# Side-chain fit in a nanobody against a bacterial DUF1330 protein

The target was a bacterial DUF1330 domain-containing protein, possibly one domain of a longer chain.

Target sequence: MTAYVIFIREKTNDPEELKLYSAKAPIGLEGHPVTPLAVYGVHEVIEGPEAEGAALLEFPSFEEAKAWYYSPAYQDAVQHRLKGGTYRGMIIEGIPKEEKGVFFE

Starting nanobody: EVQLVESGGGLVQPGGSLTLSCAASGSLLSNNVMAWYRQAPGKKRELVAGIIPEGTAVYADSVKGRFTISRDNAKNSVYLQMNSLRAEDTAVYYCAVIELGGTVRFHWGQGTLVTVSS

A model of the two together, with the target as the first chain:
């Protein structure tokens, strides 16, 4: 069903590379059904190692999240992110919207 | 609603220069990526240049060293200085703003024609 892409930035290694990433990455979103839910806003680490921030992107499916991440445009941009910082990244499966309502009653 | 108006296109000789301008109207989008794309007859639309609010720019390999993108955030405007123009630069040039709100939206202008010909 829905899928989420999580990026946690643990450390900035090269701020200029992250600026290049910021210029390229949005261009790679064309044609991909992405909803940005959080993009390195205010955060607080409540357990575990320090982090500089996190991003959370929603896609309609795991397949669409993968199609975006492995797209030629994003793969060109991601080289700058990976040179610019140390991250943890993952794609996770969401729960169905009907079941979300049940779980949080 | 954002609307984009391009200007500055025209006919120019090879080796010549043009400056394209794009003004956004409606809501202020100073925190968004702005870009120029182009589409030549029979070809797919391609990125020419992009620029983040802080001024960092990226360019297609075919235009590096000849074209310069810039932005004026106070005027909601983006510019493309095109130097050393070649016949292969002939295309319709489109301004774009990439809005990263609750949904991702690409806003496109109507396009401005650049013809490089003797």
């Amino acid at each position: 069903m829905t899928a989420y892409v999580i990026f946690i930035r643990e450390k900035t290694n090269d701020p200029e590379e992250l600026k290049l990433y910021s210029a390229k990455a949005p261009i790679g979103l064309e044609g991909h059904p992405v909803t940005p839910l959080a993009v390195y806003g205010v955060h607080e680490v409540i357990e575990g190692p320090e982090a500089e921030g996190a991003a959370l992107l929603e896609f309609p499916s795991f397949e669409e999240a993968k199609a975006w991440y492995y797209s030629p445009a994003y793969q060109d941009a991601v080289q700058h992110r990976l040179k610019g910082g140390t991250y943890r990244g993952m794609i996770i499966e969401g729960i169905p919207k009907e079941e979300k309502g049940v779980f949080f009653e | 609603e954002v609307q984009l108006v391009e200007s500055g296109g025209g006919l120019v000789q090879p080796g010549g220069s043009l400056t394209l301008s794009c003004a956004a109207s409606g809501s202020l989008l100073s925190n968004n990526v702005m870009a120029w794309y182009r589409q030549a007859p029979g070809k797919k639309r391609e990125l020419v240049a992009g620029i983040i609010p802080e001024g960092t720019a990226v360019y297609a390999d075919s235009v590096k060293g000849r074209f310069t993108i810039s932005r004026d955030n106070a005027k909601n405007s983006v510019y493309l200085q095109m130097n050393s123009l070649r016949a292969e630069d002939t295309a319709v040039y489109y301004c774009a703003v990439i809005e990263l709100g609750g949904t991702v939206r690409f806003h496109w202008g109507q396009g401005t024609l650049v013809t490089v010909s003797s």

The site comprised a helical stretch from Lys19 to Leu29, loop residues Glu30 and Val34, and a strand carrying Thr35, Pro36 and Leu37. The nanobody's CDR2 covered the early part of the helical stretch, CDR1 met Pro26, and CDR3 reached from there to the strand. In the framework, Leu47 touched target Ile27, while Arg45 formed a salt bridge with target Glu30 and Trp108 lay against that same glutamate. Numbering is sequential along each chain and follows no antibody scheme.

Nothing was measured in a lab: structures were predicted, and each effect was judged from the modelled interface. Each mutation was made in the best nanobody so far, called the parent, and compared with it.

## 1. Ile98 to Met

Ile98, in CDR3, rested against target Pro26 and Ile27. The predicted effect of methionine was negative, and the nanobody could not be placed confidently. A flexible, unbranched chain may have fitted this hydrophobic patch less snugly.

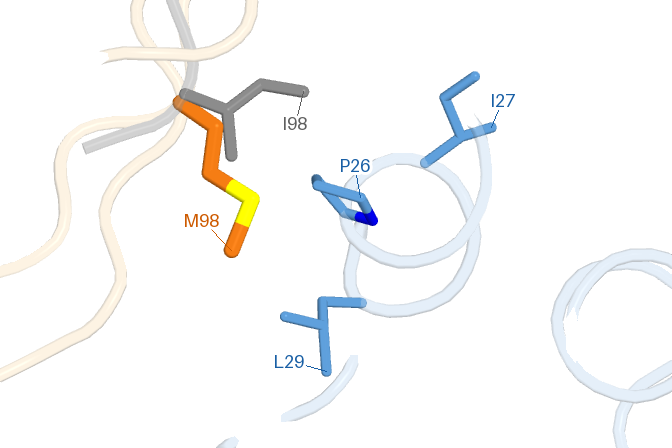
Ile98 to Met, with the old side chain in gray, the new one in orange, and target Pro26, Ile27 and Leu29 in blue. In every panel, a dashed line is a polar contact in that particular model; some don't hold up in repeat predictions, and the text doesn't count them.

## 2. Val33 to Ile

In CDR1, Val33 touched the ring of target Pro26. Isoleucine was disfavored by the calculation, which gave no reliable complex. Perhaps there was no room for an extra carbon beside the rigid proline.

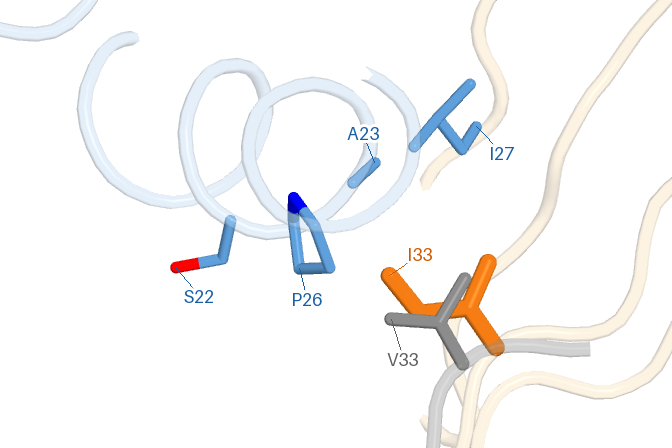
Val33 to Ile, with target Ser22, Ala23, Pro26 and Ile27.

## 3. Phe106 to Tyr

Phe106 of CDR3 lay across target Ile27, Leu29 and Glu30. The tyrosine variant underperformed in silico, and its contacts were uncertain. The added hydroxyl may have been costly to bury among hydrophobic side chains.

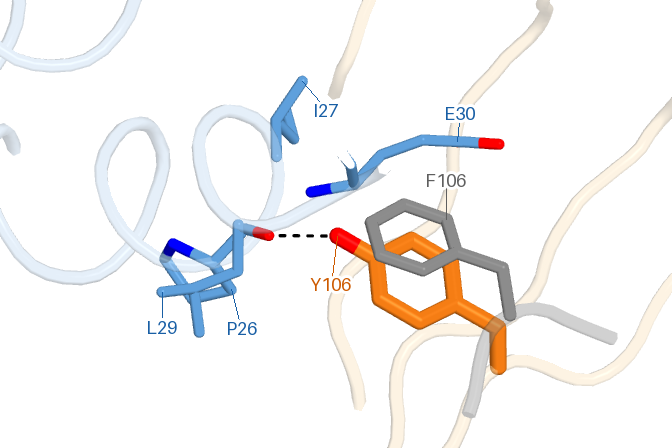
Phe106 to Tyr, with target Pro26, Ile27, Leu29 and Glu30.

## 4. Phe106 to His

The same phenylalanine, over target Ile27, Leu29 and Glu30, became histidine. This was predicted to be damaging, and no dependable arrangement emerged. Both replacements were more polar than phenylalanine, suggesting that the patch suited a nonpolar ring.

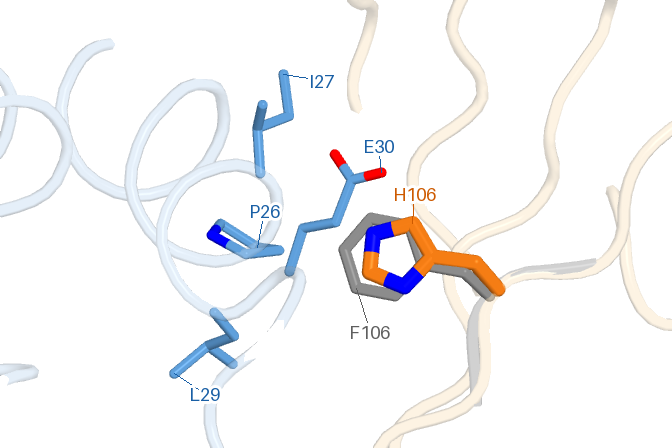
Phe106 to His, with target Pro26, Ile27, Leu29 and Glu30.

## 5. Val104 to Thr

Val104, in CDR3, sat among target Leu29, Val34 and Pro36. With threonine there, the nanobody was expected to be a weaker binder, and its placement was unclear. Threonine keeps valine's shape but trades a methyl for a hydroxyl, so polarity was the likely problem.

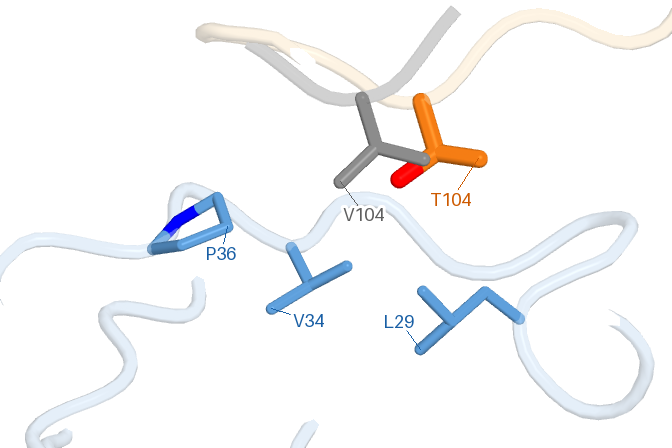
Val104 to Thr, with target Leu29, Val34 and Pro36.

## 6. Ile98 to Leu

Leucine replaced the CDR3 isoleucine that met target Pro26 and Ile27. The calculation disfavored it and left the binding geometry unsettled. Like methionine, leucine lacks a branch at the beta carbon, next to the backbone, so shape probably mattered beyond hydrophobicity.

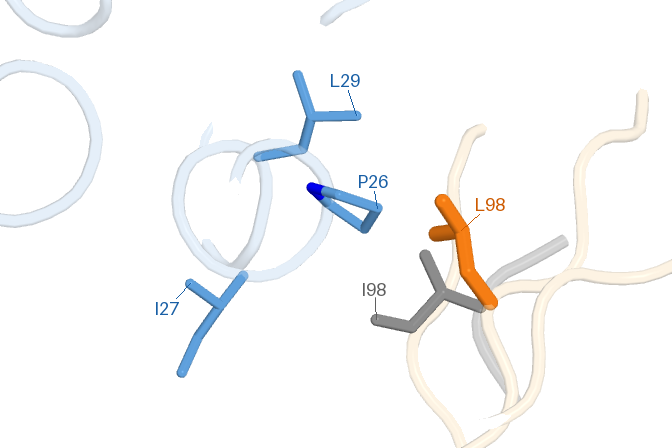
Ile98 to Leu, with target Pro26, Ile27 and Leu29.

## 7. Ile52 to Pro

Ile52 of CDR2 leaned on target Lys19, Ser22 and Ala23. Proline had a negative predicted effect, with no trustworthy complex to inspect. Its ring may have covered less of the helix or distorted the CDR2 backbone.

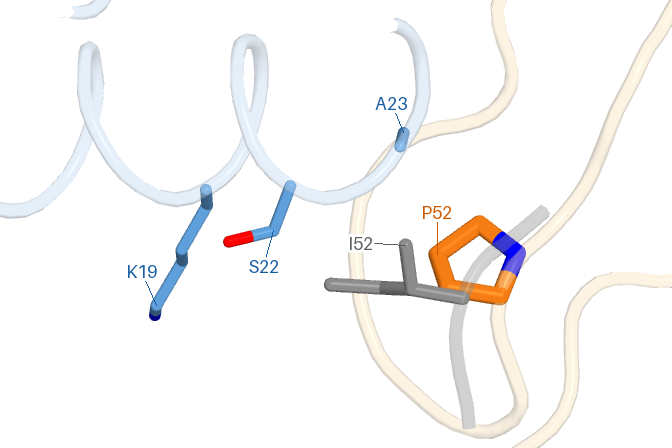
Ile52 to Pro, with target Lys19, Ser22 and Ala23.

## 8. Gly102 to Arg

Gly102, in CDR3, only grazed target Thr35 and Pro36. The arginine variant outperformed the starting design in silico and became the parent. Arg102 made similarly faint contact with the same residues, so the contacts did not explain the gain.

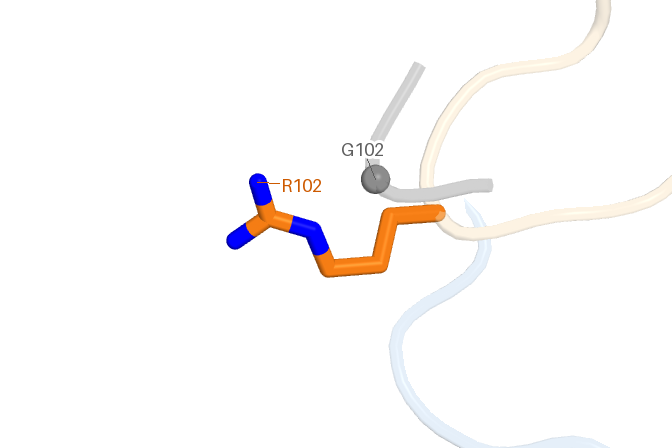
Gly102 to Arg, with no target residue near enough to draw.

## 9. Leu100 to Val

Leu100 of CDR3 contacted target Pro26. Valine was predicted to be advantageous and was carried forward with Arg102. Although smaller, Val100 kept Pro26 and also reached target Leu29 and Pro36. Its compact shape probably let it settle between helix and strand.

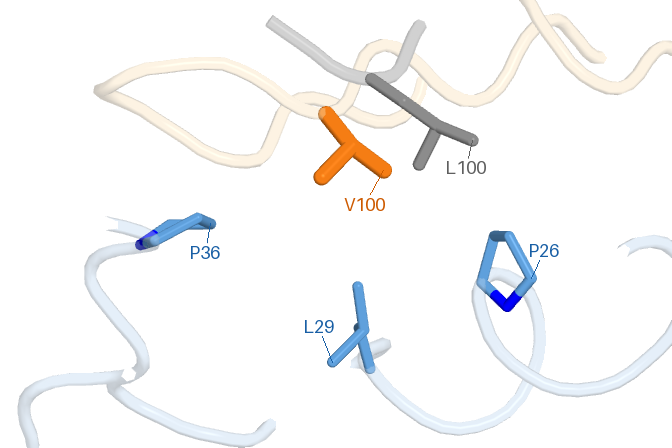
Leu100 to Val, with target Pro26, Leu29 and Pro36.

## 10. Thr56 to Ile

Thr56, in CDR2, lay against target Lys19 and Leu20. Isoleucine was strongly disfavored by the calculation. It touched the same residues, which left the loss unexplained, though a small polar group may be better suited to lying beside a charged lysine.

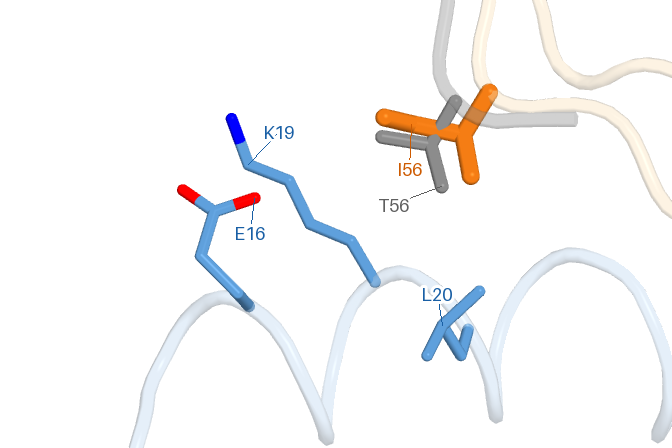
Thr56 to Ile, with target Glu16, Lys19 and Leu20.

## 11. Val100 to Tyr

The parent's Val100 bridged target Pro26, Leu29 and Pro36. The predicted effect of tyrosine was strongly negative. Tyr100 retained only Pro26, and nanobody Ile98 lost contact with target Ile27, suggesting that the bulky ring displaced the neighboring part of CDR3.

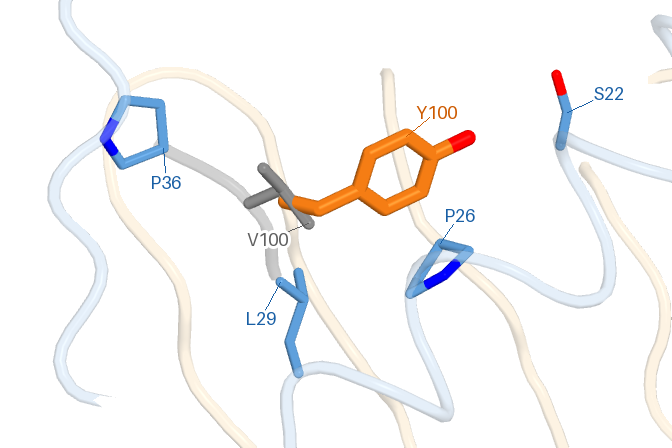
Val100 to Tyr, with target Ser22, Pro26, Leu29 and Pro36.

## 12. Ile98 to Trp

This round put tryptophan where Ile98 met target Pro26 and Ile27. The variant was expected to be a much weaker binder, and it found no convincing position on the target. The indole was probably too large for a spot where even similarly sized replacements had fared poorly.

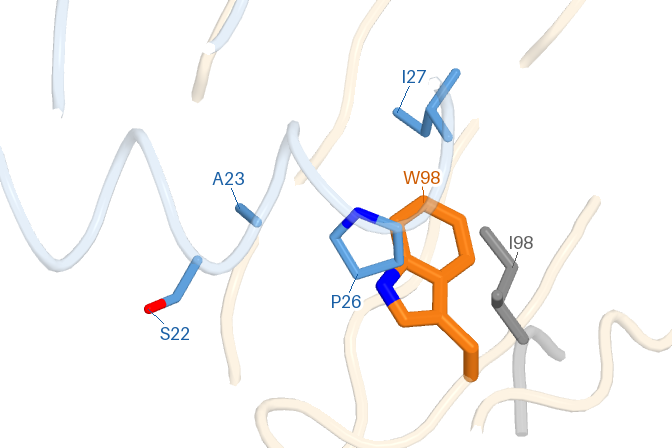
Ile98 to Trp, with target Ser22, Ala23, Pro26 and Ile27.

## 13. Val100 to Phe

Phenylalanine replaced Val100, which touched target Pro26, Leu29 and Pro36. It underperformed the parent in silico. Phe100 held only Leu29, while nanobody Ile52 lost target Lys19. A ring here seemed to fit poorly even without a hydroxyl, perhaps shifting the nanobody enough to affect CDR2.

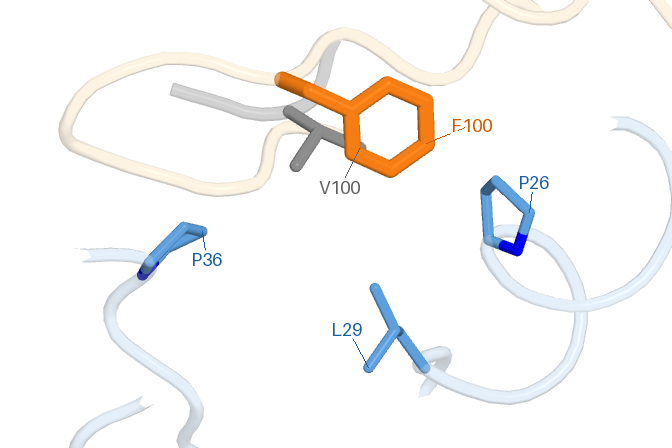
Val100 to Phe, with target Pro26, Leu29 and Pro36.

## 14. Val58 to Tyr

In this parent, Val58 of CDR2 touched target Leu20, Ala23 and Lys24. Tyrosine was predicted to be severely damaging, and its contacts could not be assigned reliably. Small Ala23 likely allowed a close approach to the helix that a large ring would obstruct.

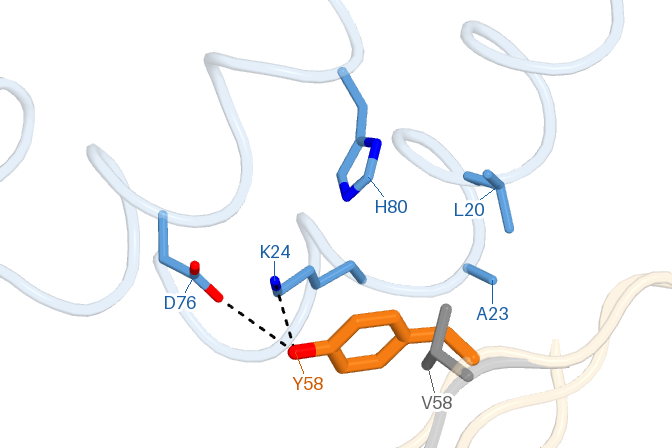
Val58 to Tyr, with target Leu20, Ala23, Lys24, Asp76 and His80.

## 15. Val100 to Met

Val100, set among target Pro26, Leu29 and Pro36, was changed to methionine. The calculation heavily disfavored this mutation. Met100 kept Leu29 but neither proline, and nanobody Ile52 again lost target Lys19. Flexibility apparently could not make up for length, consistent with valine's advantage over leucine and the aromatics.

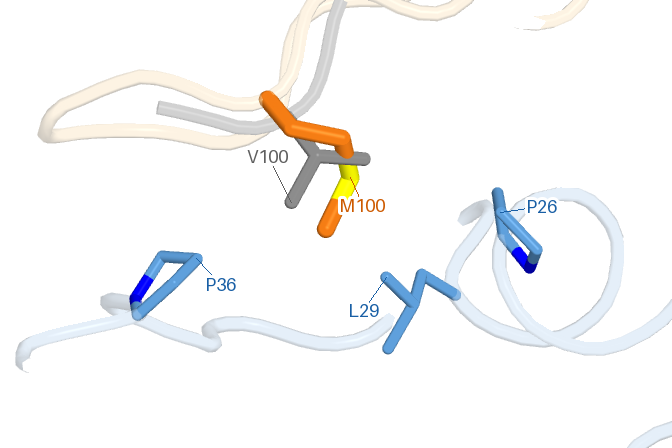
Val100 to Met, with target Pro26, Leu29 and Pro36.

## 16. Ile52 to Leu

Ile52, the CDR2 contact with target Lys19, Ser22 and Ala23, became its isomer leucine. The variant underperformed by a wide margin in silico and yielded no credible complex. Together with the proline result, this suggested a need for isoleucine's particular shape.

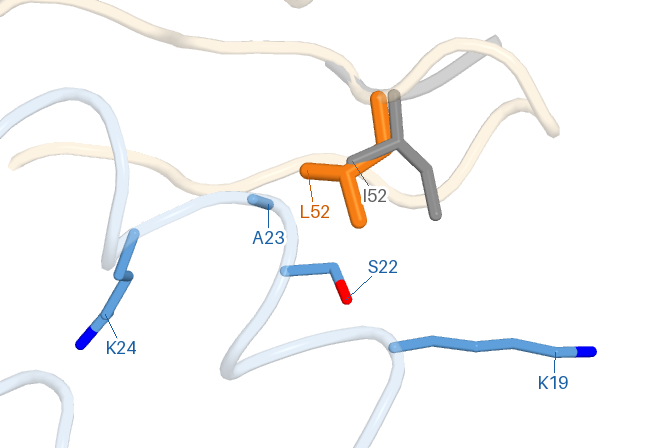
Ile52 to Leu, with the variant superimposed on the parent's complex, beside target Lys19, Ser22, Ala23 and Lys24.

## 17. Gly101 to Ser

Gly101, in CDR3, just brushed target Pro36. Serine had a positive predicted effect and was kept. Its own contact with Pro36 remained marginal, but neighboring Arg102 now rested on target Leu37. Serine may have helped indirectly by restricting the loop to a useful conformation.

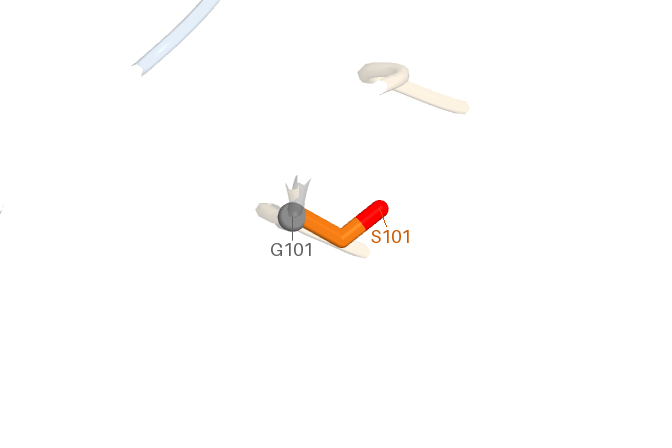
Gly101 to Ser, with no target residue close enough to show.

## The best design

Final sequence: EVQLVESGGGLVQPGGSLTLSCAASGSLLSNNVMAWYRQAPGKKRELVAGIIPEGTAVYADSVKGRFTISRDNAKNSVYLQMNSLRAEDTAVYYCAVIEVSRTVRFHWGQGTLVTVSS

The best design combined Leu100 to Val, Gly101 to Ser and Gly102 to Arg. It was expected to be a much stronger binder than the starting nanobody, and its interface was modelled with confidence. Nanobody Glu54 now formed a salt bridge with target Lys19, and Trp108 no longer lay against target Glu30. Neither difference could be assigned to a single mutation.

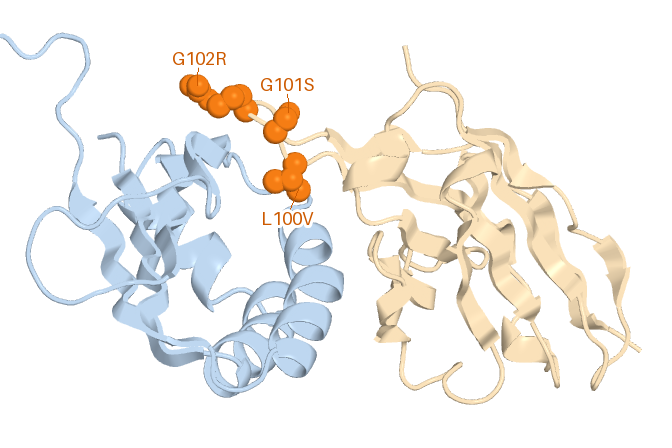
The final complex, with the target in pale blue, the nanobody in pale orange, and the side chains that differ from the start as orange spheres.

## What this target wants from a binder

The predictions favored closely fitted, beta-branched hydrophobic side chains along the helix: nanobody Ile52 and Val58 around target Ala23, and nanobody Val33 and Ile98 at target Pro26. Between helix and strand they favored compact, nonpolar Val100 and Val104, with the plain ring of Phe106 over target Ile27 and Leu29.

Around that core, polar residues had a place. The calculation preferred threonine to isoleucine at binder position 56, and serine and arginine to glycine at 101 and 102, respectively. The modelled salt bridges from Arg45 and Glu54 complemented the target's charges, though neither was tested by mutation.

The changes to avoid, by these predictions, were extra bulk at binder positions 33, 58, 98 and 100, added polarity at 104 and 106, and altered shape at 52 and 98, where even leucine was no substitute for isoleucine.